The starting design is a helical minibinder of 72 residues, set against an extensin-like C-terminal domain-containing protein from Sphingomonadales.

Target sequence: MKIVMKRALTLGLGTLALAGCSVLPNGSPQRDSHDSRNTASSSRISNSAPIVRRGAEAQCLAQLGAAGAQFDALPDRYADHGCSTLNTVQMHALQGDYGRFEVGNLGPVTCPVSTAFAAWARYGVDRAARQVFGVPIQSIQTMGSYSCRNVAGTGRRSAHASADAIDVGGFVLSDGTRISVHSGWNGSSKEREFLRTVQRSACLRFGTVLGPDYNAAHRDHFHVEGVSSGSSYCR

Starting design: GKEEILEALAALPDTDEGMEAHKAAIRAVHRYLHRDEYHGGLSEEEYEAAEELLRGLEELWAAARERRERQQ

Backbone model:
Amino acid sequence: MKIVMKRALTLGLGTLALAGCSVLPNGSPQRDSHDSRNTASSSRISNSAPIVRRGAEAQCLAQLGAAGAQFDALPDRYADHGCSTLNTVQMHALQGDYGRFEVGNLGPVTCPVSTAFAAWARYGVDRAARQVFGVPIQSIQTMGSYSCRNVAGTGRRSAHASADAIDVGGFVLSDGTRISVHSGWNGSSKEREFLRTVQRSACLRFGTVLGPDYNAAHRDHFHVEGVSSGSSYCR
Amino acid sequence: GKEEILEALAALPDTDEGMEAHKAAIRAVHRYLHRDEYHGGLSEEEYEAAEELLRGLEELWAAARERRERQQ
Repeated sequence: MKIVMKRALTLGLGTLALAGCSVLPNGSPQRDSHDSRNTASSSRISNSAPIVRRGAEAQCLAQLGAAGAQFDALPDRYADHGCSTLNTVQMHALQGDYGRFEVGNLGPVTCPVSTAFAAWARYGVDRAARQVFGVPIQSIQTMGSYSCRNVAGTGRRSAHASADAIDVGGFVLSDGTRISVHSGWNGSSKEREFLRTVQRSACLRFGTVLGPDYNAAHRDHFHVEGVSSGSSYCR
Repeated sequence: GKEEILEALAALPDTDEGMEAHKAAIRAVHRYLHRDEYHGGLSEEEYEAAEELLRGLEELWAAARERRERQQ
């Protein structure tokens, strides 16, 4: 506990004391441009100021755009008691090897987790669908992202409370085949192979991945949160 | 410890980079406090101390936003 807390705060402090260095490592610089930056203004209808990102936050949006995602940047919001949506996006569509596909029921997600999700969706999910079923993915069905709630069975806030987590419930392939985590985890041999492959791929990209073998609360989805820093908690 | 973190953030200029640093610190504490695999892994004292830090970080960020809005 102290080591994890100390590392996180030390990385933040090192960035704060910098002389022009980038912020935390999850904002890696890249220099690609895409139309998604041109559509960010559509989210400023309320009484908030225009959404302008700079530095590491802007680089993260550029990386997401370079990955072929269609998204809108969202205003920063904070609610008391550890609920927030800071540096978040609303993703609408992601790039696979053969075209774009939709992401269902997804709310605000932090930009770093969004970039990990985009990579996982293409290199983990879309490719696994082709390897196992011979067809690419048509959509990823989520059970949401931001929710100001606690970890199930505890009095402590979930990663969903800071928009740093996504719950993935299922997948639709381009031939219309539907694969849910709930029924597919112990379903046909191809469903079992696909879902295990997808989870293993998630464990390369997210800091925490909790699936049906973790506990009963996760029997119908994968919970993915944070960005891997070289290792992950994968259950 | 936490007083040093709060002091460092309080000294930041109200630039875009400074605002990013405030948000990054808040997200880092959220990642520590809100990790789902930590079911009961923090003592009540550890959790309370981290929540106190989080409240201090949020107050500093709110103050920085207010100062920046007055300057613009």

All structures and binding outcomes here are computed, not measured.

The binder's second helix lies across the target. At one end, its Asp16, Lys23 and Arg27 form salt bridges in a charged patch made by target Arg54, Glu57 and Asp76, while its Ile26 rests on target Leu86. Farther along, binder His34 meets target residues 157 to 159. The third helix brings binder Glu44 and Tyr47 to target Arg156, and binder Glu58 and Trp61 to target Tyr78 and Leu86, respectively. Each candidate is built on the incumbent, the best design so far.

## Candidate 1: Y32L, A62V

Together, Y32L and A62V are predicted to weaken affinity. Binder Tyr32 touches target Val4, whereas the smaller leucine finds no lasting partner. Binder Val62 reaches target Tyr78, which alanine did not, but the binder moves and its Leu42 loses a backbone hydrogen bond to target Arg156. The losses may outweigh the gain, and the starting design stays.

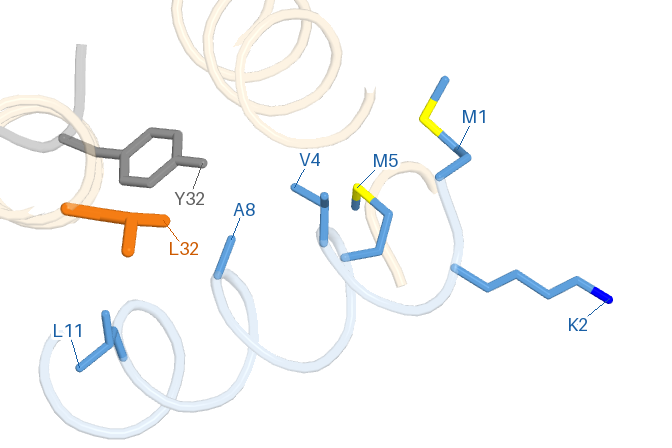
Y32L near target Val4, Met5 and Ala8, with the old side chain gray, the new one orange and target residues blue. Dashes in these pictures mark polar contacts in a single prediction; a bond that most other predictions lack is treated as absent in the text.

## Candidate 2: E20Y, Y32L, L33K

Given E20Y, Y32L and L33K, the model expects greatly diminished binding and cannot place the binder reliably. Binder Glu20 had hydrogen-bonded to the target backbone from Gly55 to Glu57, where a bulky ring may not fit. Binder Leu33 had no regular target partner, so lysine there might instead disturb the fold. None of the swaps is kept.

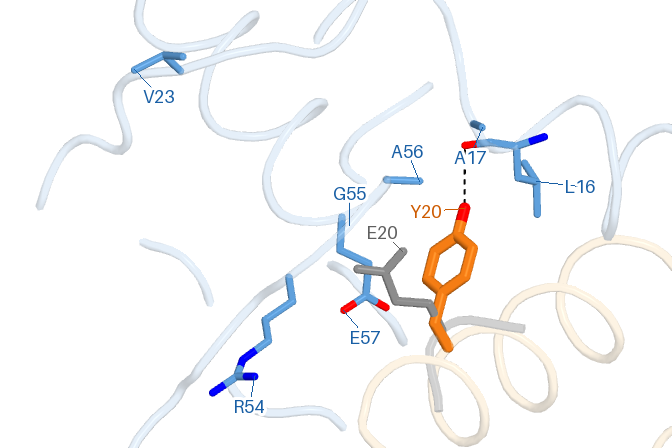
E20Y beside target Arg54, Gly55, Ala56 and Glu57.

## Candidate 3: K23N, H34I, Y47D

With K23N, H34I and Y47D, the binder is predicted to bind far more weakly than the incumbent. No dependable complex emerges. Asparagine cannot reproduce binder Lys23's salt bridges to target Glu57 and Asp76, and the other swaps remove rings that lay against target residues 156 to 159. Disturbing both ends of the interface probably explains the drop.

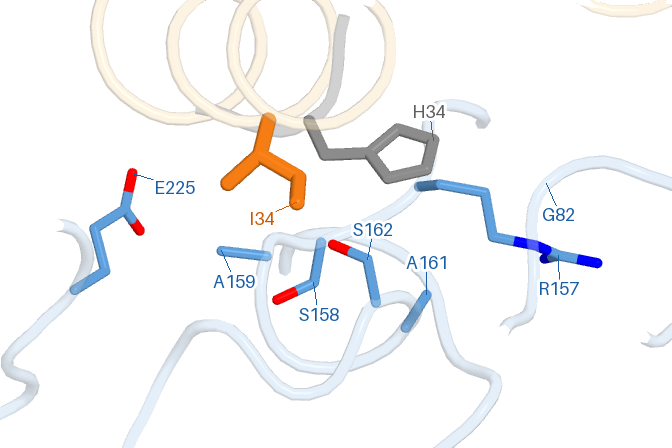
H34I laid onto the earlier pose, near target Arg157, Ser158 and Ala159.

## Candidate 4: A21I, E37N, A62V

The A21I, E37N, A62V variant should, by prediction, bind more tightly than the incumbent. Binder Glu37 sat near target Glu225, a like charge. Neutral Asn37 instead lies against target Arg156 and hydrogen-bonds to the backbone of Arg157. In the adjusted pose, binder Ile21 still meets target Leu16, and binder Val62 gains target Tyr78. Relieved repulsion is a plausible contributor, though no swap is isolated. All three carry forward.

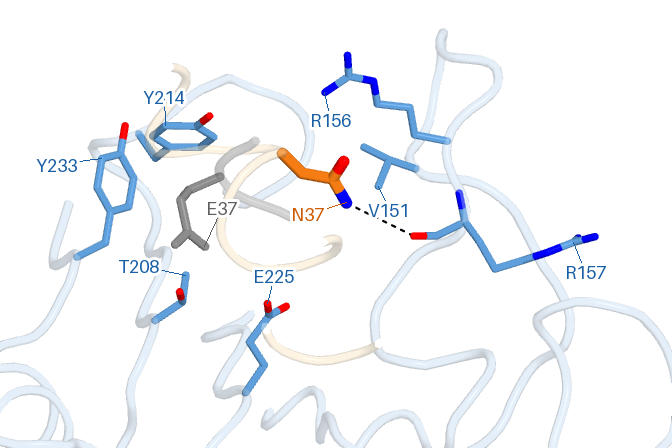
E37N among target Arg156, Arg157 and Glu225.

## Candidate 5: I21L, R35I

With I21L and R35I, modelled affinity will probably decrease. Binder Leu21 keeps the contact with target Leu16, while binder Ile35 loses arginine's glancing contacts with target Glu225, Ser229 and Ser231. The binder shifts, its Arg31 pairing with target Glu225 and its Glu20 leaving target Arg54. The exchange appears unfavorable, and the incumbent stands.

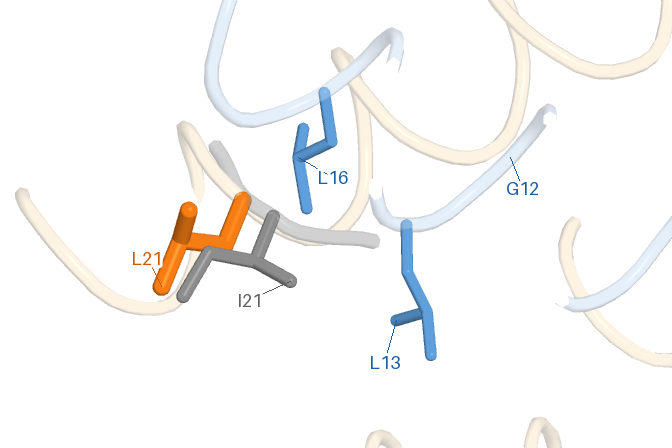
I21L beside target Gly12, Leu13 and Leu16.

## Candidate 6: E20I, Y32L

Here the swaps are E20I and Y32L, and the result is a tighter predicted binder. Binder Ile20 gives up glutamate's hydrogen bonds to the target backbone but still lies against target Arg54 and Glu57, now without a like charge beside the latter. Binder Leu32 trades target Val4 and Met5 for Ala8. Because Y32L also appears in two weaker candidates, charge relief is a tempting explanation, but the backgrounds differ. Both swaps join the incumbent.

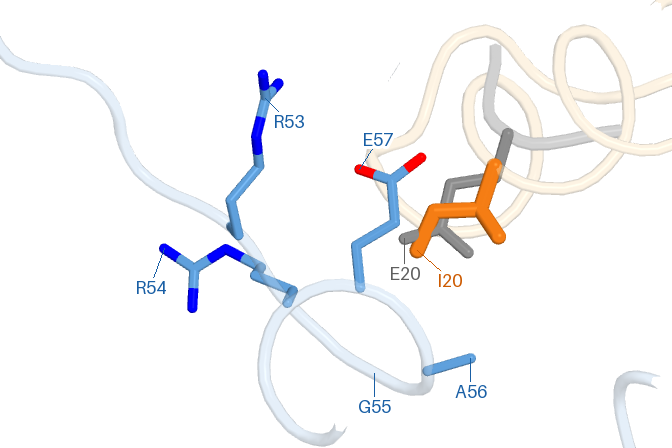
E20I next to target Arg54, Gly55 and Glu57.

## Candidate 7: K23Y, A25F, Y47D

The swaps K23Y, A25F and Y47D sharply weaken predicted affinity, leaving the binder's position uncertain. Binder Tyr23 lacks the charge to pair with target Glu57 and Asp76, and binder Asp47 has no ring to lay against target Arg156. Phenylalanine may also crowd the spot where binder Ala25 just grazed target Leu16.

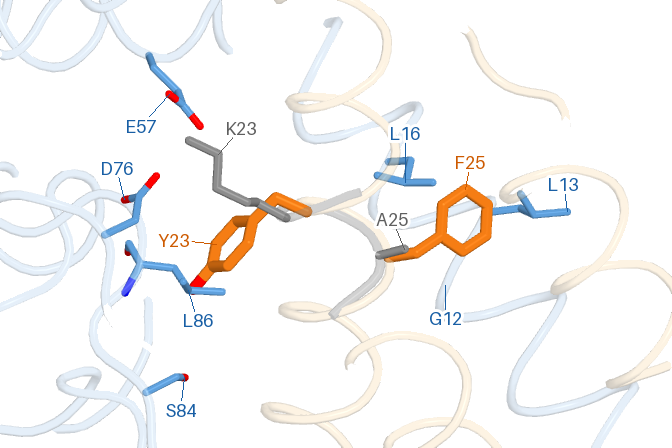
K23Y and A25F laid onto the earlier pose, with target Leu16, Glu57, Asp76 and Leu86.

## Candidate 8: Y38Q

Given Y38Q alone, the model expects diminished binding. In the incumbent, binder Tyr38 spans target Thr208, Leu210 and Tyr233, and glutamine retains only Tyr233. New contacts elsewhere with target Arg157 do not compensate. This single swap suggests that the patch favors a broad aromatic face over a slim polar side chain, and tyrosine stays.

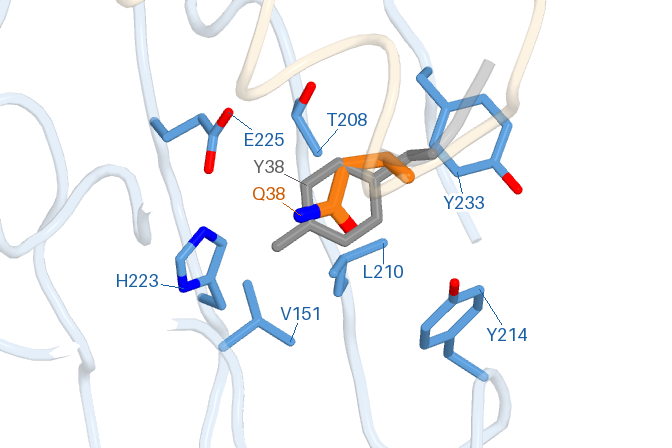
Y38Q facing target Thr208, Leu210 and Tyr233.

## Candidate 9: I26E, D36W, L42D

Carrying I26E, D36W and L42D, this binder is computed to bind far more weakly, with no trustworthy placement. Binder Ile26 had covered target Leu86, a hydrophobic partner poorly suited to glutamate. Binder Asp36 had paired with target Arg156, and binder Leu42 had brushed target Arg7. Burying a charge at position 26 is a plausible cost, though the effects cannot be separated.

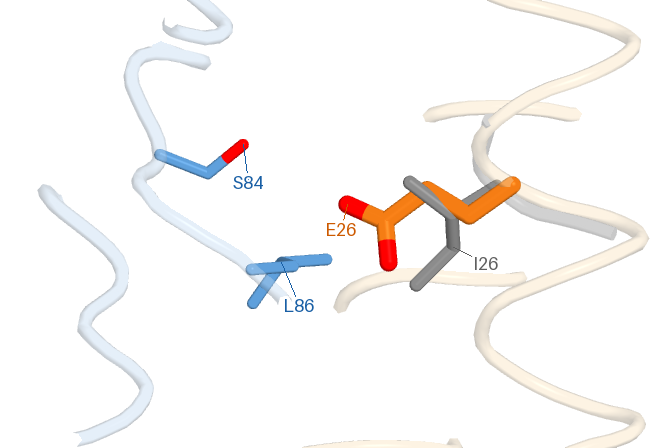
I26E laid onto the earlier pose, beside target Ser84 and Leu86.

## Candidate 10: K23D, L53V

The K23D, L53V variant is expected to bind far less tightly than the incumbent, and the model finds no convincing arrangement. Aspartate puts a negative charge where binder Lys23 bridged target Glu57 and Asp76. Binder Leu53 only skimmed target Met5, so repulsion at position 23 seems the likelier cause.

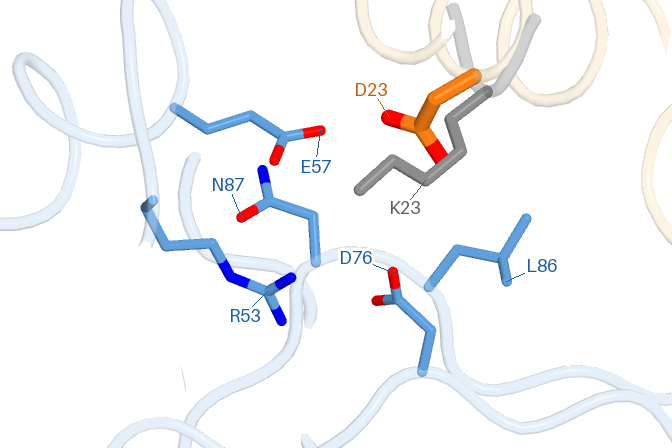
K23D laid onto the earlier pose, among target Arg53, Glu57 and Asp76.

## Candidate 11: A25D, Y38M, G41W

With A25D, Y38M and G41W, predicted affinity falls steeply, and the binder has no reliable seat. Binder Asp25 brings charge near target Leu16, and binder Met38 lacks the ring that covered target Thr208, Leu210 and Tyr233. Binder Gly41 had made a backbone hydrogen bond to target Arg7, from a loop whose shape may not tolerate tryptophan. Any of these could contribute.

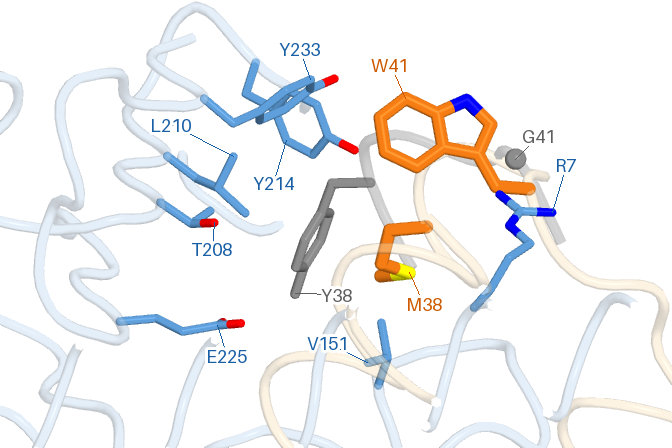
Y38M and G41W laid onto the earlier pose, with target Arg7, Thr208, Leu210 and Tyr233.

## Candidate 12: D36A

The swap under evaluation is D36A, and it yields a far tighter predicted binder. Binder Asp36 formed a salt bridge with target Arg156, which alanine hardly reaches. The binder resettles so that its Leu54, Arg55 and Glu58 engage target His81, while some contacts with target Gly12 and Leu16 and a hydrogen bond to target Tyr78 lapse.

The salt bridge may have held the binder in a less favorable orientation, and alanine also suits a helix better than aspartate does. Either explanation is an inference, but the gain belongs to this swap alone, and it carries forward.

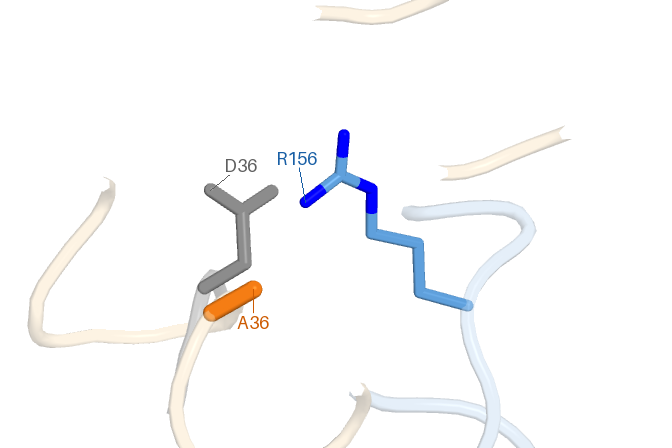
D36A beside target Arg156.

## Candidate 13: H39F, E44D, E58K

In combination, H39F, E44D and E58K greatly weaken computed affinity. Binder Phe39 keeps target Tyr233 and adds Ser232, and binder Asp44 preserves the salt bridge to target Arg156. Binder Lys58, however, loses glutamate's hydrogen bond to target His81, and binder Leu54 and Arg55 leave that histidine too. Suspicion falls on the charge reversal, though it is not tested alone.

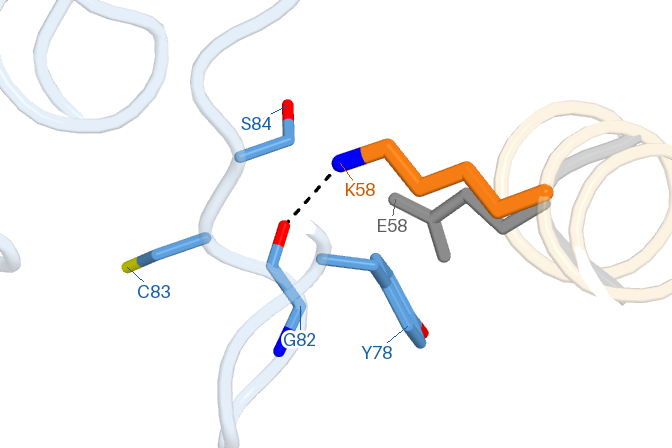
E58K near target Tyr78, Gly82 and Ser84, with the old binder laid onto the new pose.

## Candidate 14: G1S, H30Q, N37Q

Given G1S, H30Q and N37Q, the model expects essentially unaltered binding. Binder Gln30 replaces histidine's packing against target Ser84 and Ser162 with a hydrogen bond to Ser84. Binder Gln37 touches target Val151 and hydrogen-bonds to Arg156 instead of the Arg157 backbone, while binder Ser1 grazes target Met5. These polar exchanges seem to balance, and the incumbent is retained.

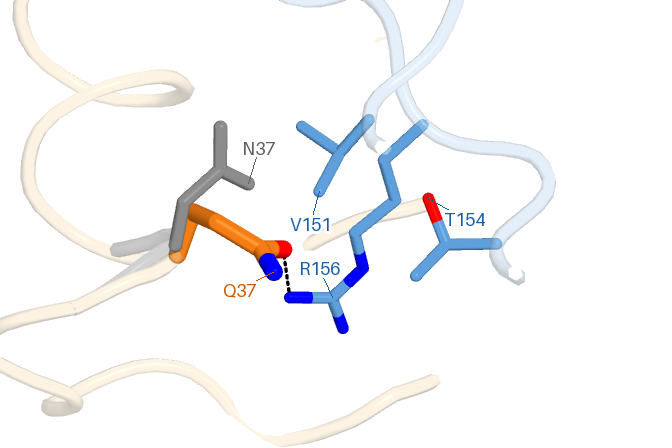
N37Q near target Val151, Thr154 and Arg156, with the old binder laid onto the new pose.

## Candidate 15: R55Y

With R55Y, the binder is predicted to bind about as strongly as the incumbent. Tyrosine rests against target His81 as arginine did. The pose moves, and binder Leu54 and Glu58 leave that histidine while binder His30 and Glu58 gain hydrogen bonds to target Ser84. Position 55 apparently does not need a positive charge, but the swap is not kept.

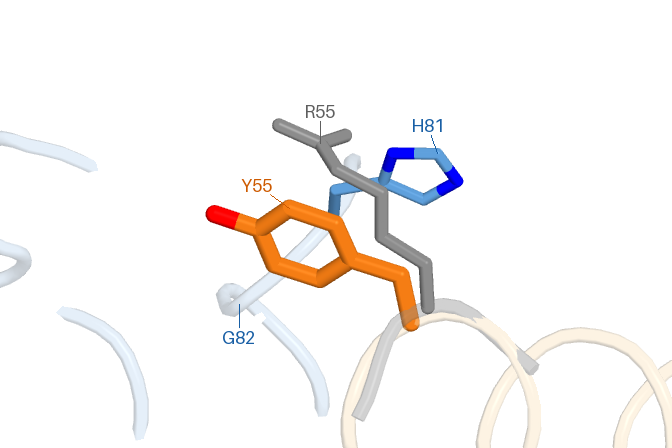
R55Y beside target His81 and Gly82, with the old binder laid onto the new pose.

## Candidate 16: H30S, Y38T

The H30S, Y38T variant should bind far less tightly, according to the model, which cannot settle on a complex. Both side chains shrink. Binder His30 had reached target Ser84 and Ser162, and binder Tyr38 had covered target Thr208, Leu210 and Tyr233. Lost reach is a reasonable reading, consistent with Y38Q.

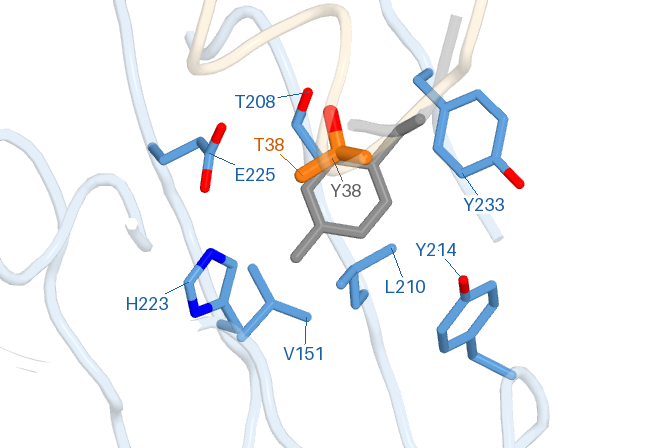
Y38T laid onto the earlier pose, facing target Thr208, Leu210 and Tyr233.

## Candidate 17: D16E

With D16E, modelled affinity will probably stay put. Binder Glu16 keeps aspartate's salt bridge and packing with target Arg54. As the pose adjusts, binder His30 gains a hydrogen bond to target Ser84, while binder Leu54 and Arg55 leave target His81. Either acid seems to serve, and the incumbent keeps aspartate.

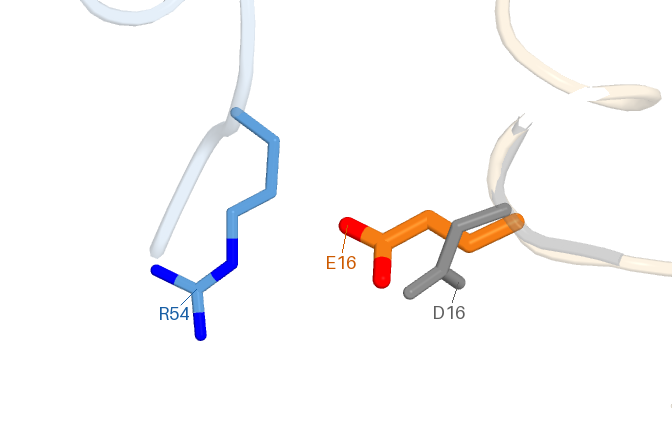
D16E beside target Arg54, with the old binder laid onto the new pose.

## Candidate 18: H34L, Y47E, L54Q

Here the swaps are H34L, Y47E and L54Q, and the result is a far looser predicted binder. Binder Leu34 still meets target Ala159, but binder Glu47 loses tyrosine's contact with target Arg156, and binder Glu44's salt bridge to that arginine goes too. Binder Gln54 leaves target His81 to hydrogen-bond with Arg157. An acid at position 47 seems a poor substitute for a ring, even near arginine, although the other swaps may share the cost.

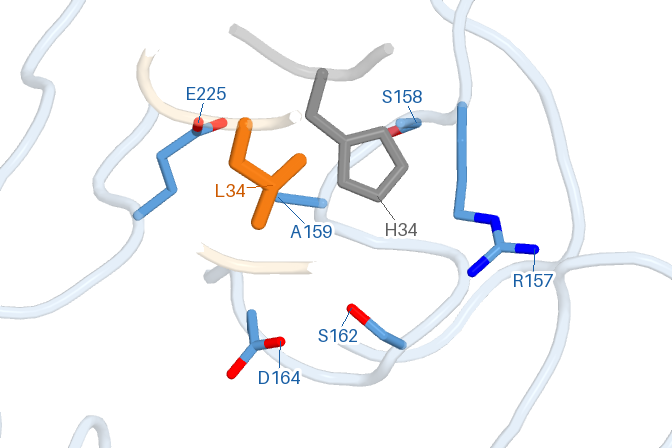
H34L near target Arg157, Ser158, Ala159 and Ser162.

## The best design and what the target favors

The best design is candidate 12, which carries E20I, A21I, Y32L, D36A, E37N and A62V. It is predicted to bind far better than the start, with a confidently modelled interface.

Final sequence: GKEEILEALAALPDTDEGMIIHKAAIRAVHRLLHRANYHGGLSEEEYEAAEELLRGLEELWVAARERRERQQ

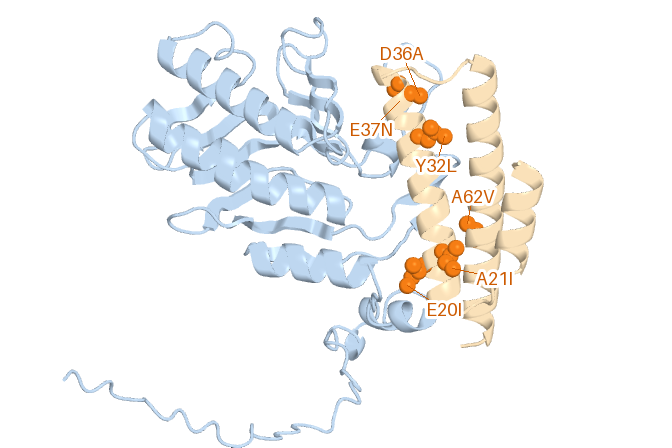
The whole final complex, with the target pale blue, the binder pale orange and the side chains that differ from the start as orange spheres.

At the target's charged patch, the predictions favor a binder with lysine at 23 to bridge target Glu57 and Asp76, either acid at 16 for target Arg54, and isoleucine at 20. Nearby, binder Ile26, Arg27 and Trp61 cover target Leu86, with Arg27 also pairing with target Asp164. Every replacement of binder Lys23 or Ile26 accompanies a large predicted loss, though always alongside other swaps.

At the other end, they favor tyrosine at binder position 38 for target Thr208, Leu210 and Tyr233. Around target Arg156, the preferred binder has a neutral amide at 37, an acid at 44, tyrosine at 47 and, most clearly, alanine rather than aspartate at 36. Along the target stretch from Tyr78 to Ser84, it offers Leu54, Glu58 and Val62, with histidine or glutamine at 30 and arginine or tyrosine at 55.

The predictions argue against shrinking binder Tyr38 and, on the less direct evidence of combined swaps, against lysine at 58 or acids at 23, 25, 26, 37 and 47. Overall, they favor keeping hydrophobic and aromatic contacts intact and judging each salt bridge by how the whole binder sits with it.